The binder covers a surface made mostly of strands and loops, with a little helix, where nonpolar side chains lie among polar and charged ones. This surface belongs to a PRC-barrel domain-containing protein from Euryarchaeota, and the binder is a 120-residue nanobody. All structures and binding effects here are computed predictions, not experimental measurements.

Target sequence: MTRVFARSLSRKKVMSNDGKVIGTLKNLRVDFDSGQVVEMLVHPDASFDTSNYDMEDDKILKVSFEAVKDIKDYIVVDRYLARK

Starting nanobody: QVQLQESGGGLVQPGGSLRLSCAASGFTITQYSMSWVRQAPGEGREWVSSIIIALDVSFYAKSVKGRFTIARDNVKNTLYLLMDSLKSDDTAVYYCAKQAKDAGPEKISWGQGTQVTVSS

Co-folded model of the target and the binder:
């Protein structure tokens, strides 16, 4: 069963590995049966084209955790793996 | 080569405590979702706890929340599970696991496990 983790996380910026700003991390969705992080819930930057991505409530970008390449000062995402 | 090696299991009485360790090599634990998973005899694997060190977030299965603490030592590249108030239902082989970042054929890497036995 997946569940949104309600507690506020660090406010890391989310970037693509090709240099585009994607947005700011808002929350995580976790599968509590397996413990796997399923996706990040990201408040998209105004400049980011969300048309080919899964959205929650038409406002929040859903980025599969499998698309995450790195987590340092920024969360680095492969935006091809992140597309629906 | 990704390798995970669990240790610290043993025989303990109900109400007792143990600390499990998971020494990781071939990758840096701070960049992954790391988990403890357990398997009791004749059962499937059951998720216990996870941590994403870079996000400073940890979470627990309902059955262990309040009794177990997931922790780490980033310098030693080692994950821990501090288990308190152990019950017979906690008897299992405990595995450390790494969640894959990309869409490769292997989704989760596992260690060999360490046996925890809680008996009165």
């Amino acid at each position: 069963m997946t569940r949104v983790f309600a507690r506020s996380l660090s406010r890391k910026k989310v970037m693509s590995n090709d240099g585009k700003v994607i947005g700011t991390l808002k929350n995580l969705r976790v599968d509590f049966d397996s413990g796997q992080v399923v996706e990040m819930l990201v408040h998209p930057d105004a400049s980011f084209d969300t048309s080919n991505y899964d959205m929650e409530d038409d406002k929040i970008l859903k980025v599969s955790f499998e698309a995450v390449k790195d987590i340092k000062d920024y969360i680095v995402v492969d935006r091809y793996l992140a597309r629906k | 080569q990704v390798q995970l090696q669990e240790s610290g299991g043993g025989l303990v009485q109900p109400g007792g405590s143990l600390r499990l360790s998971c020494a990781a090599s071939g990758f840096t634990i701070t960049q992954y979702s790391m988990s403890w998973v357990r398997q009791a005899p004749g059962e499937g694997r059951e998720w216990v706890s996870s941590i994403i060190i870079a996000l400073d977030v940890s979470f627990y299965a309902k059955s262990v929340k309040g009794r177990f603490t997931i922790a780490r030592d980033n310098v030693k590249n080692t994950l821990y599970l501090l288990m308190d108030s152990l019950k017979s239902d906690d008897t299992a082989v405990y595995y450390c696991a790494k969640q894959a970042k990309d869409a490769g054929p292997e989704k989760i890497s596992w260690g060999q496990g360490t046996q925890v036995t809680v008996s009165s």

Residues are numbered sequentially along each chain, not by an antibody scheme. Each mutant is made from, and compared with, the best design so far, called the template.

If we introduce S33D, does binding go down? Prediction: yes, it drops sharply. S33 in CDR1 lightly touches the target's V37 and F65, and with aspartate the nanobody has no reliable placement. A charge beside these nonpolar residues is probably costly.

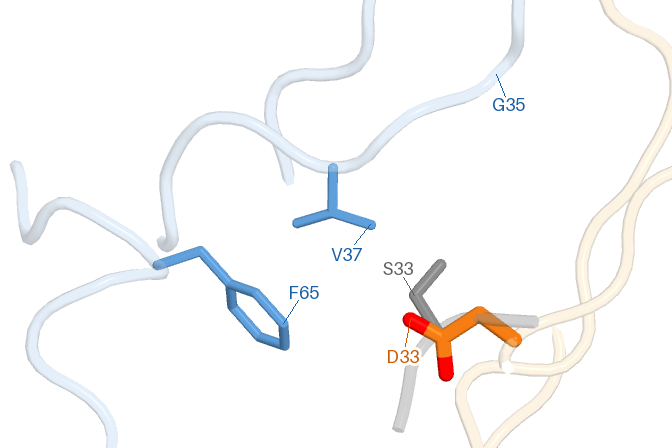
S33D near target G35, V37 and F65, with the old side chain gray, the new one orange and target residues blue. Here and below, any dashes link polar atoms that lie close in one sampled model; some don't hold up in repeat predictions, and the text doesn't count them.

Does D56Y improve recognition of the target? Prediction: no, recognition is essentially unaffected. D56 in CDR2 has no steady partner, and tyrosine only grazes target S10. The binder's Q99 gains contact with target F65, without evident benefit.

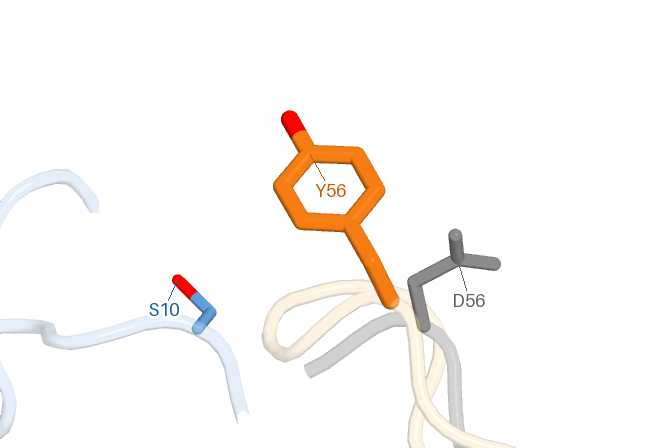
D56Y beside target S10.

Could you tell me whether L55Y improves affinity? Prediction: no, affinity drops. L55 in CDR2 nestles among the target's K12, L25, L28 and I75, while the mutant cannot be placed with confidence. Tyrosine may be too bulky for this largely nonpolar pocket.

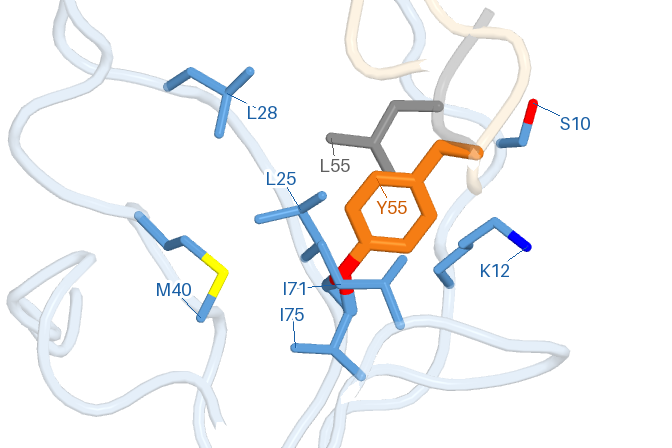
L55Y among target K12, L25, L28 and I75.

Does L55P compromise binding? Prediction: yes, severely. Leucine's fit in that pocket gives way to an uncertain binding position. Proline has less reach and constrains the backbone, so it may both underfill the pocket and distort CDR2.

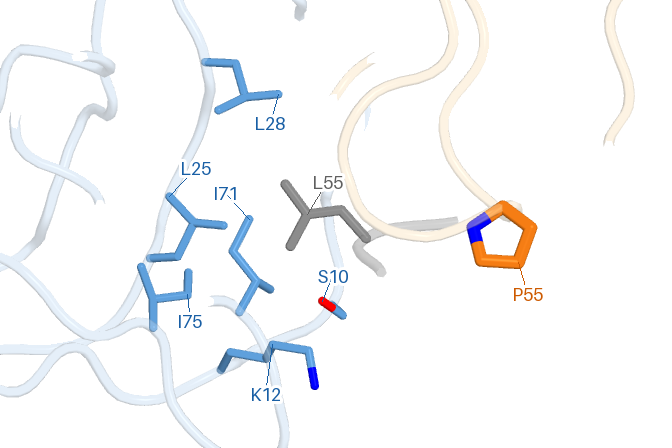
L55P laid onto the template's pose, with target K12, L25, L28 and I75.

Does I108T reduce affinity for the target? Prediction: no, affinity seems steady. I108 in CDR3 rests against target Q36, and threonine hydrogen-bonds to the same residue. One interaction apparently substitutes for the other.

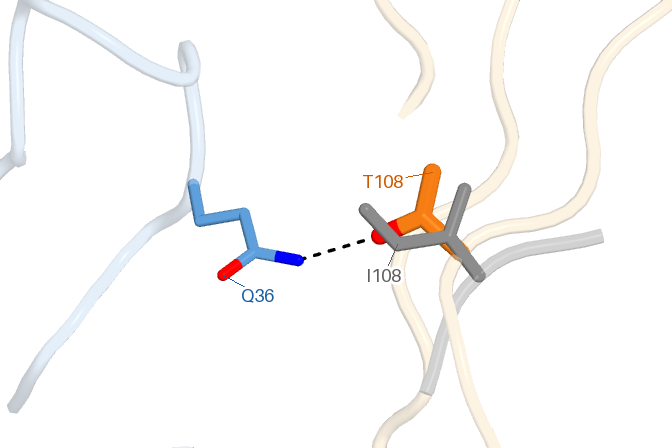
I108T beside target Q36.

Is binding lower or higher after K101E? Prediction: neither, it is essentially the same. K101 in CDR3 hydrogen-bonds to the backbone of target K69. Glutamate merely brushes target E66, and the binder's D102 now lies near that same negative residue. Tolerance of the charge reversal suggests that lysine contributes little.

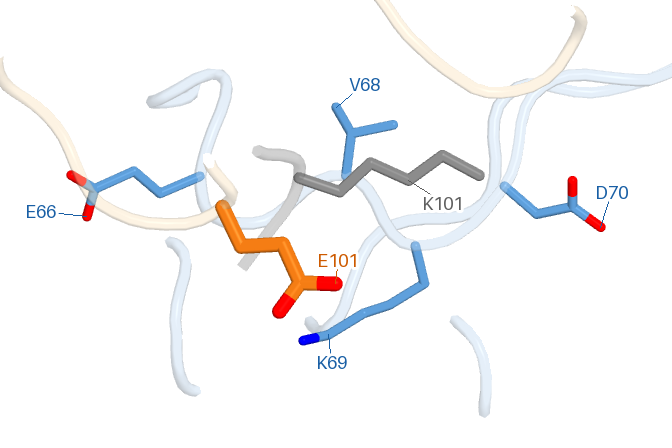
K101E with target E66, V68, K69 and D70.

If we introduce S58V, does binding go down? Prediction: no, it holds steady. S58 in CDR2 skims target F5, and valine skims both F5 and R7. The binder's Q99 gains packing against target F65 while its I52 loses packing against target V37, changes that may offset each other.

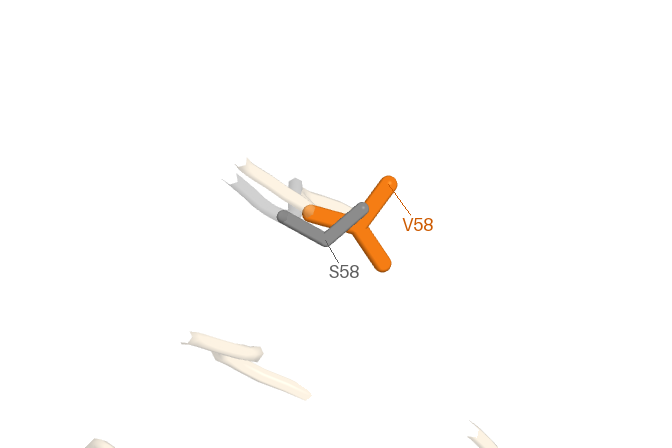
S58V, with no target residue close enough to draw.

Does L55W confer better recognition? Prediction: no, recognition worsens. Leucine's contacts with target K12, L25, L28 and I75 are replaced by no dependable arrangement. As with tyrosine, a large ring seems a poor match for the pocket.

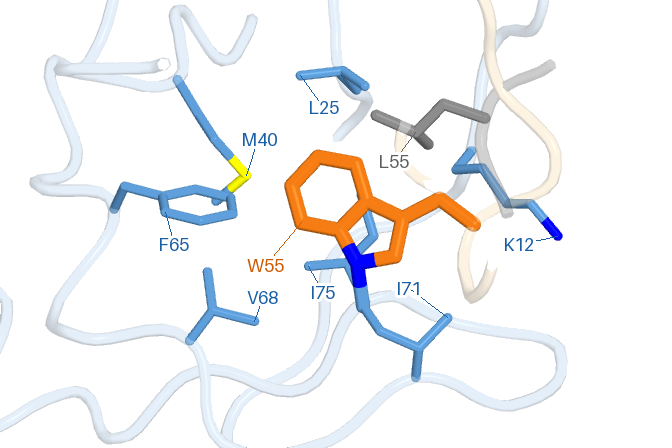
L55W among target K12, L25, I71 and I75.

Can you say whether L55R improves affinity? Prediction: no, affinity drops steeply. Where leucine packs into the pocket, arginine leaves the complex ill-defined. Its long, positive side chain probably suits neither the nonpolar lining nor the target's nearby K12.

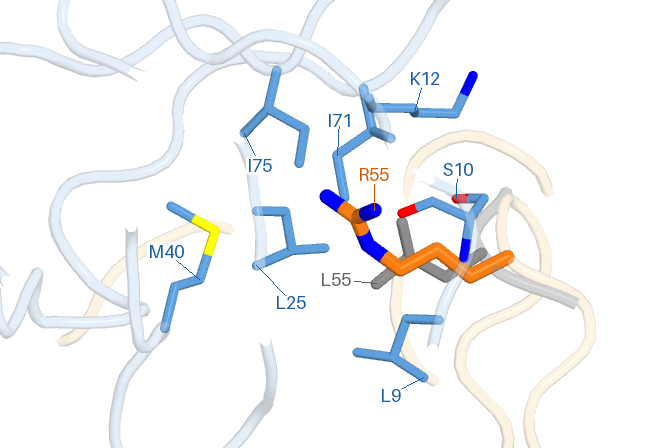
L55R laid onto the template's pose, with target K12, L25, I71 and I75.

Does S33I compromise binding? Prediction: no, it strengthens it. Isoleucine packs against target V37 and F65, which serine only grazes, and the binder's F59 gains contact with target G35. The mutant comes out ahead even though the binder's S50 and Q99 lose their hydrogen bonds to the target backbone and its I52 loosens from target V37. Taken with S33D, this suggests a patch that prefers a nonpolar partner. S33I joins the template.

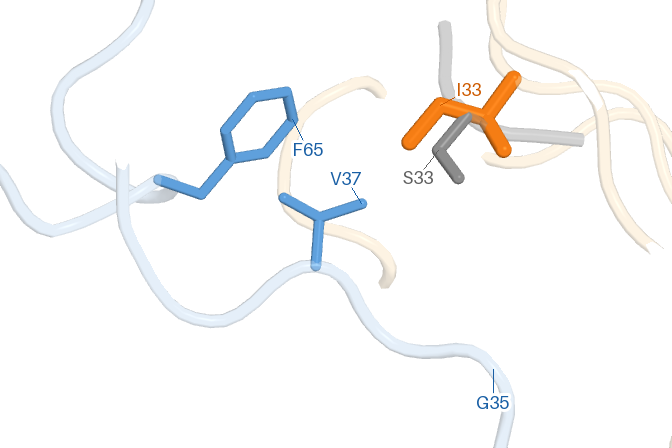
S33I near target G35, V37 and F65.

Does S50P reduce affinity? Prediction: yes, affinity seems to fall greatly. In this template, S50 of CDR2 only brushes target G35, yet the mutant has no trustworthy placement. So slight a contact does not explain the loss; proline may disrupt the strand supporting the loop.

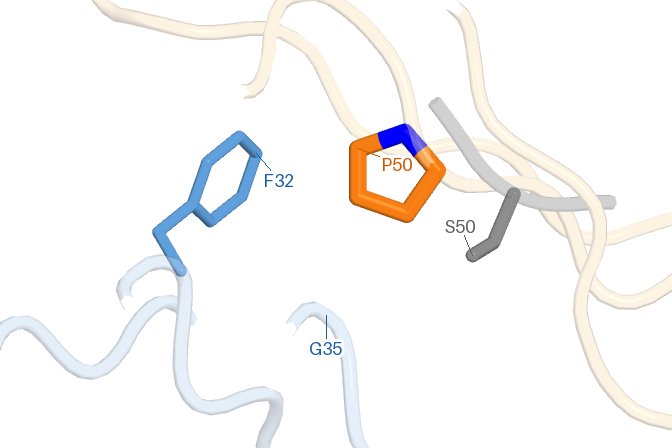
S50P beside target F32 and G35.

Is binding lower or higher after S58G? Prediction: lower. Serine's faint contact with target F5 disappears and the nanobody shifts. Its L55 trades target L25 for I75, and its V57 loses target F5. Since valine is tolerated at 58, glycine's flexibility is a plausible cause.

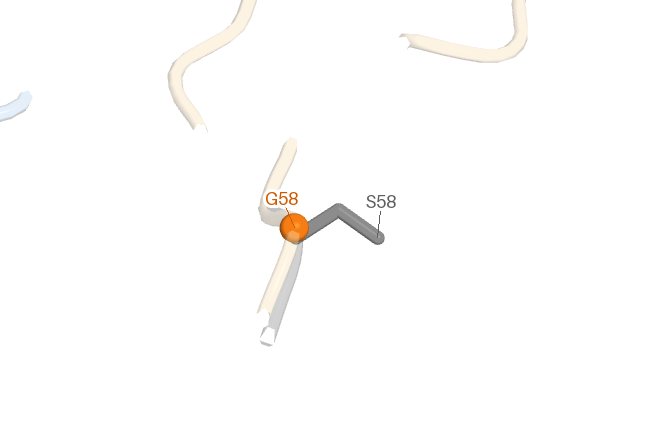
S58G, with no target residue near enough to show.

If we introduce K101F, does binding go down? Prediction: no, it goes up greatly. The template's lysine lies against target K69, whereas phenylalanine settles onto the target's F65, V68 and I71. Covering this nonpolar cluster, which neither lysine nor glutamate packs against, probably drives the gain.

Elsewhere, the binder's D102 forms a salt bridge with target K69, its Q99 hydrogen-bonds to target Q36, and its L55 packs against target I75, although its I33 eases off target F65. K101F joins S33I in the template.

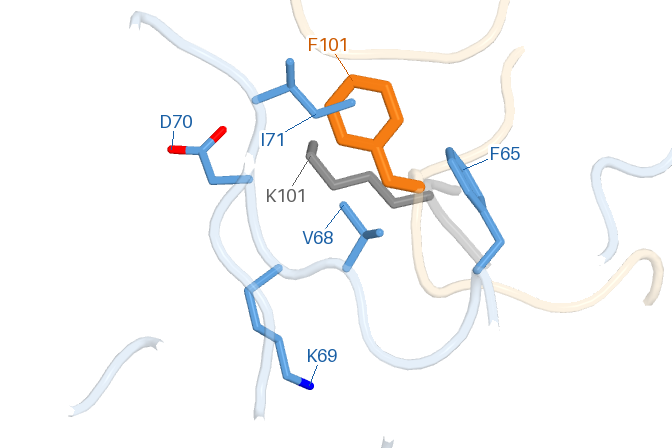
K101F with target F65, V68, K69 and I71.

Does L55W improve recognition on this template? Prediction: no, recognition worsens greatly. Tryptophan meets the same target residues as leucine: K12, L25, L28, I71 and I75. The binder's I33 gains packing against target V37 and F65, but its A54 loses target I71, its F59 loses target V37, and its Q99 loses the bond to target Q36. The larger ring may fit only at its neighbours' expense.

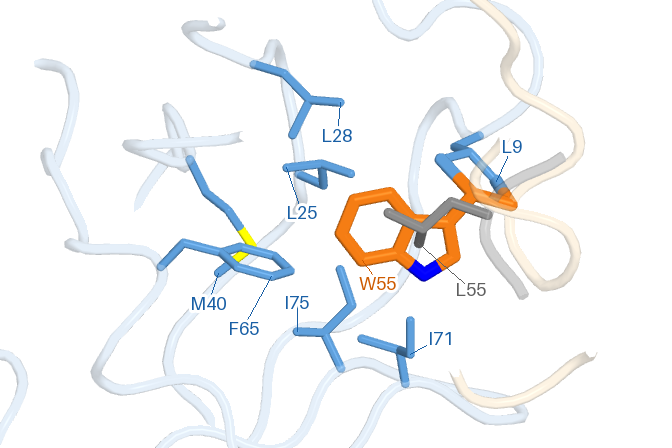
L55W among target L25, L28, I71 and I75.

Could you tell me whether F59V improves affinity? Prediction: no, affinity drops. F59 in CDR2 spans the target's V30, F32, G35 and V37, while valine scarcely reaches V30. New packing between the binder's V57 and target L28 apparently cannot make up the difference.

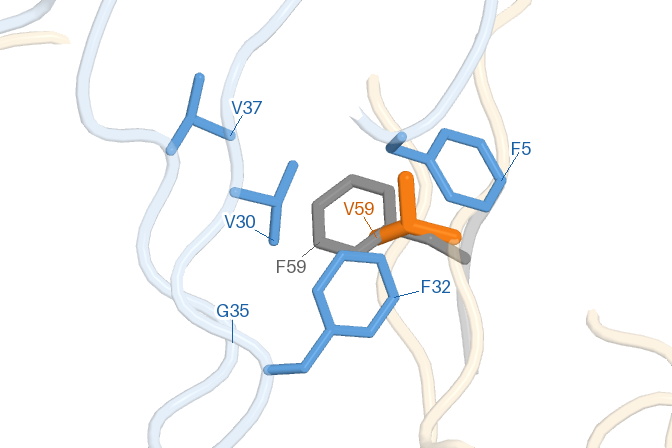
F59V with target V30, F32, G35 and V37.

Does I52P compromise binding? Prediction: yes, badly. I52 in CDR2 makes only glancing contact with target L28, V37 and F65, but proline leaves no convincing bound arrangement. An altered loop backbone is a likelier cause than the loss of those contacts.

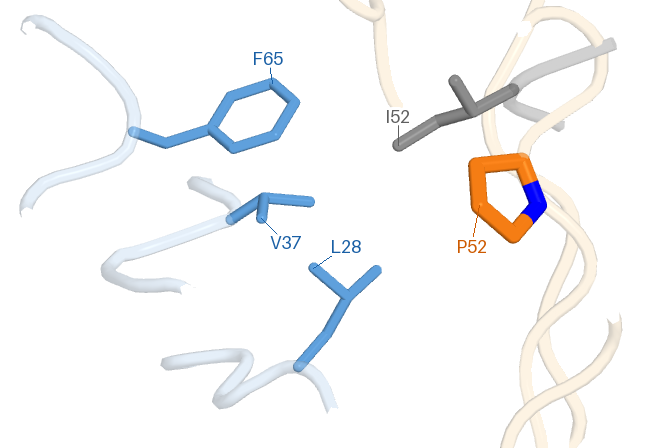
I52P near target L28, V37 and F65.

Does F59A reduce affinity? Prediction: yes, affinity seems to decrease sharply. Without the ring that covers target V30, F32, G35 and V37, the nanobody's position becomes uncertain. Alanine costs more than valine, suggesting that this patch needs a sizeable side chain.

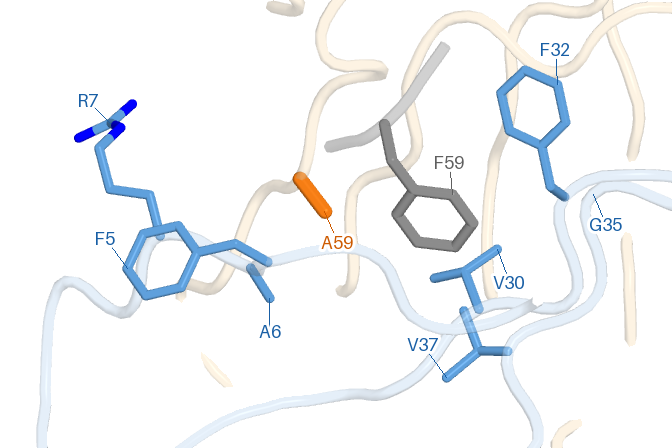
F59A with target V30, F32, G35 and V37.

Is binding lower or higher after V57W? Prediction: much lower. V57 in CDR2 sits against target F5 and L9. Tryptophan lies against target L25, N27 and L28 instead, and the binder's Q99 loses its hydrogen bond to target Q36. The ring may be too large for valine's site and may crowd the pocket used by the binder's L55.

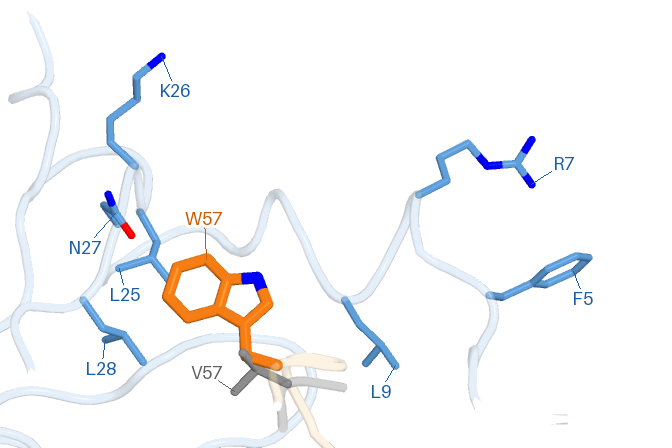
V57W among target F5, L9, L25, N27 and L28.

The best design overall carries S33I/K101F. It is predicted to bind far better than the start, with a confidently modelled interface.

Final sequence: QVQLQESGGGLVQPGGSLRLSCAASGFTITQYIMSWVRQAPGEGREWVSSIIIALDVSFYAKSVKGRFTIARDNVKNTLYLLMDSLKSDDTAVYYCAKQAFDAGPEKISWGQGTQVTVSS

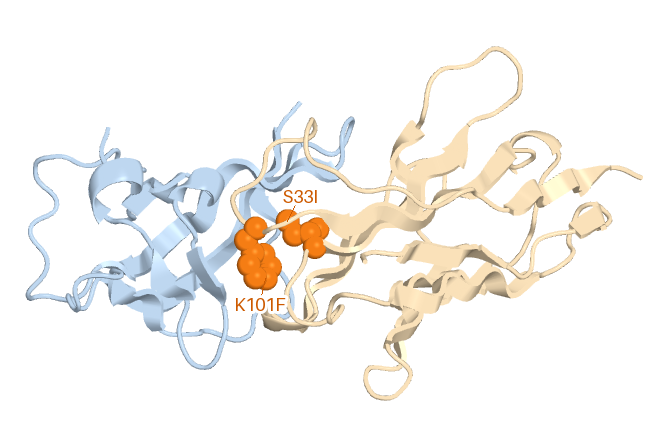
The final complex, with the target pale blue, the binder pale orange and the side chains changed by S33I/K101F as orange spheres.

Against this target, the predictions favor nonpolar side chains sized to each patch. In CDR2, that means leucine at 55 for the pocket around target L25, L28 and I75, compact valine at 57 against target F5 and L9, and phenylalanine at 59 across target V30, F32, G35 and V37. In CDR3, they favor phenylalanine at 101 against target F65, V68 and I71. Isoleucine is preferred at 33, although it is not a main contact in the final model.

The binder's framework W47 covers target F32, S34 and G35, its A54 meets target I71, and its Q99 and D102 supply polar links, though no mutant tests these positions. The edits tried at 56 and 108 make little predicted difference. The predictions disfavor aspartate at 33, arginine at 55, bulky rings at 55 or 57, small side chains at 59, glycine at 58, and proline at 50, 52 or 55.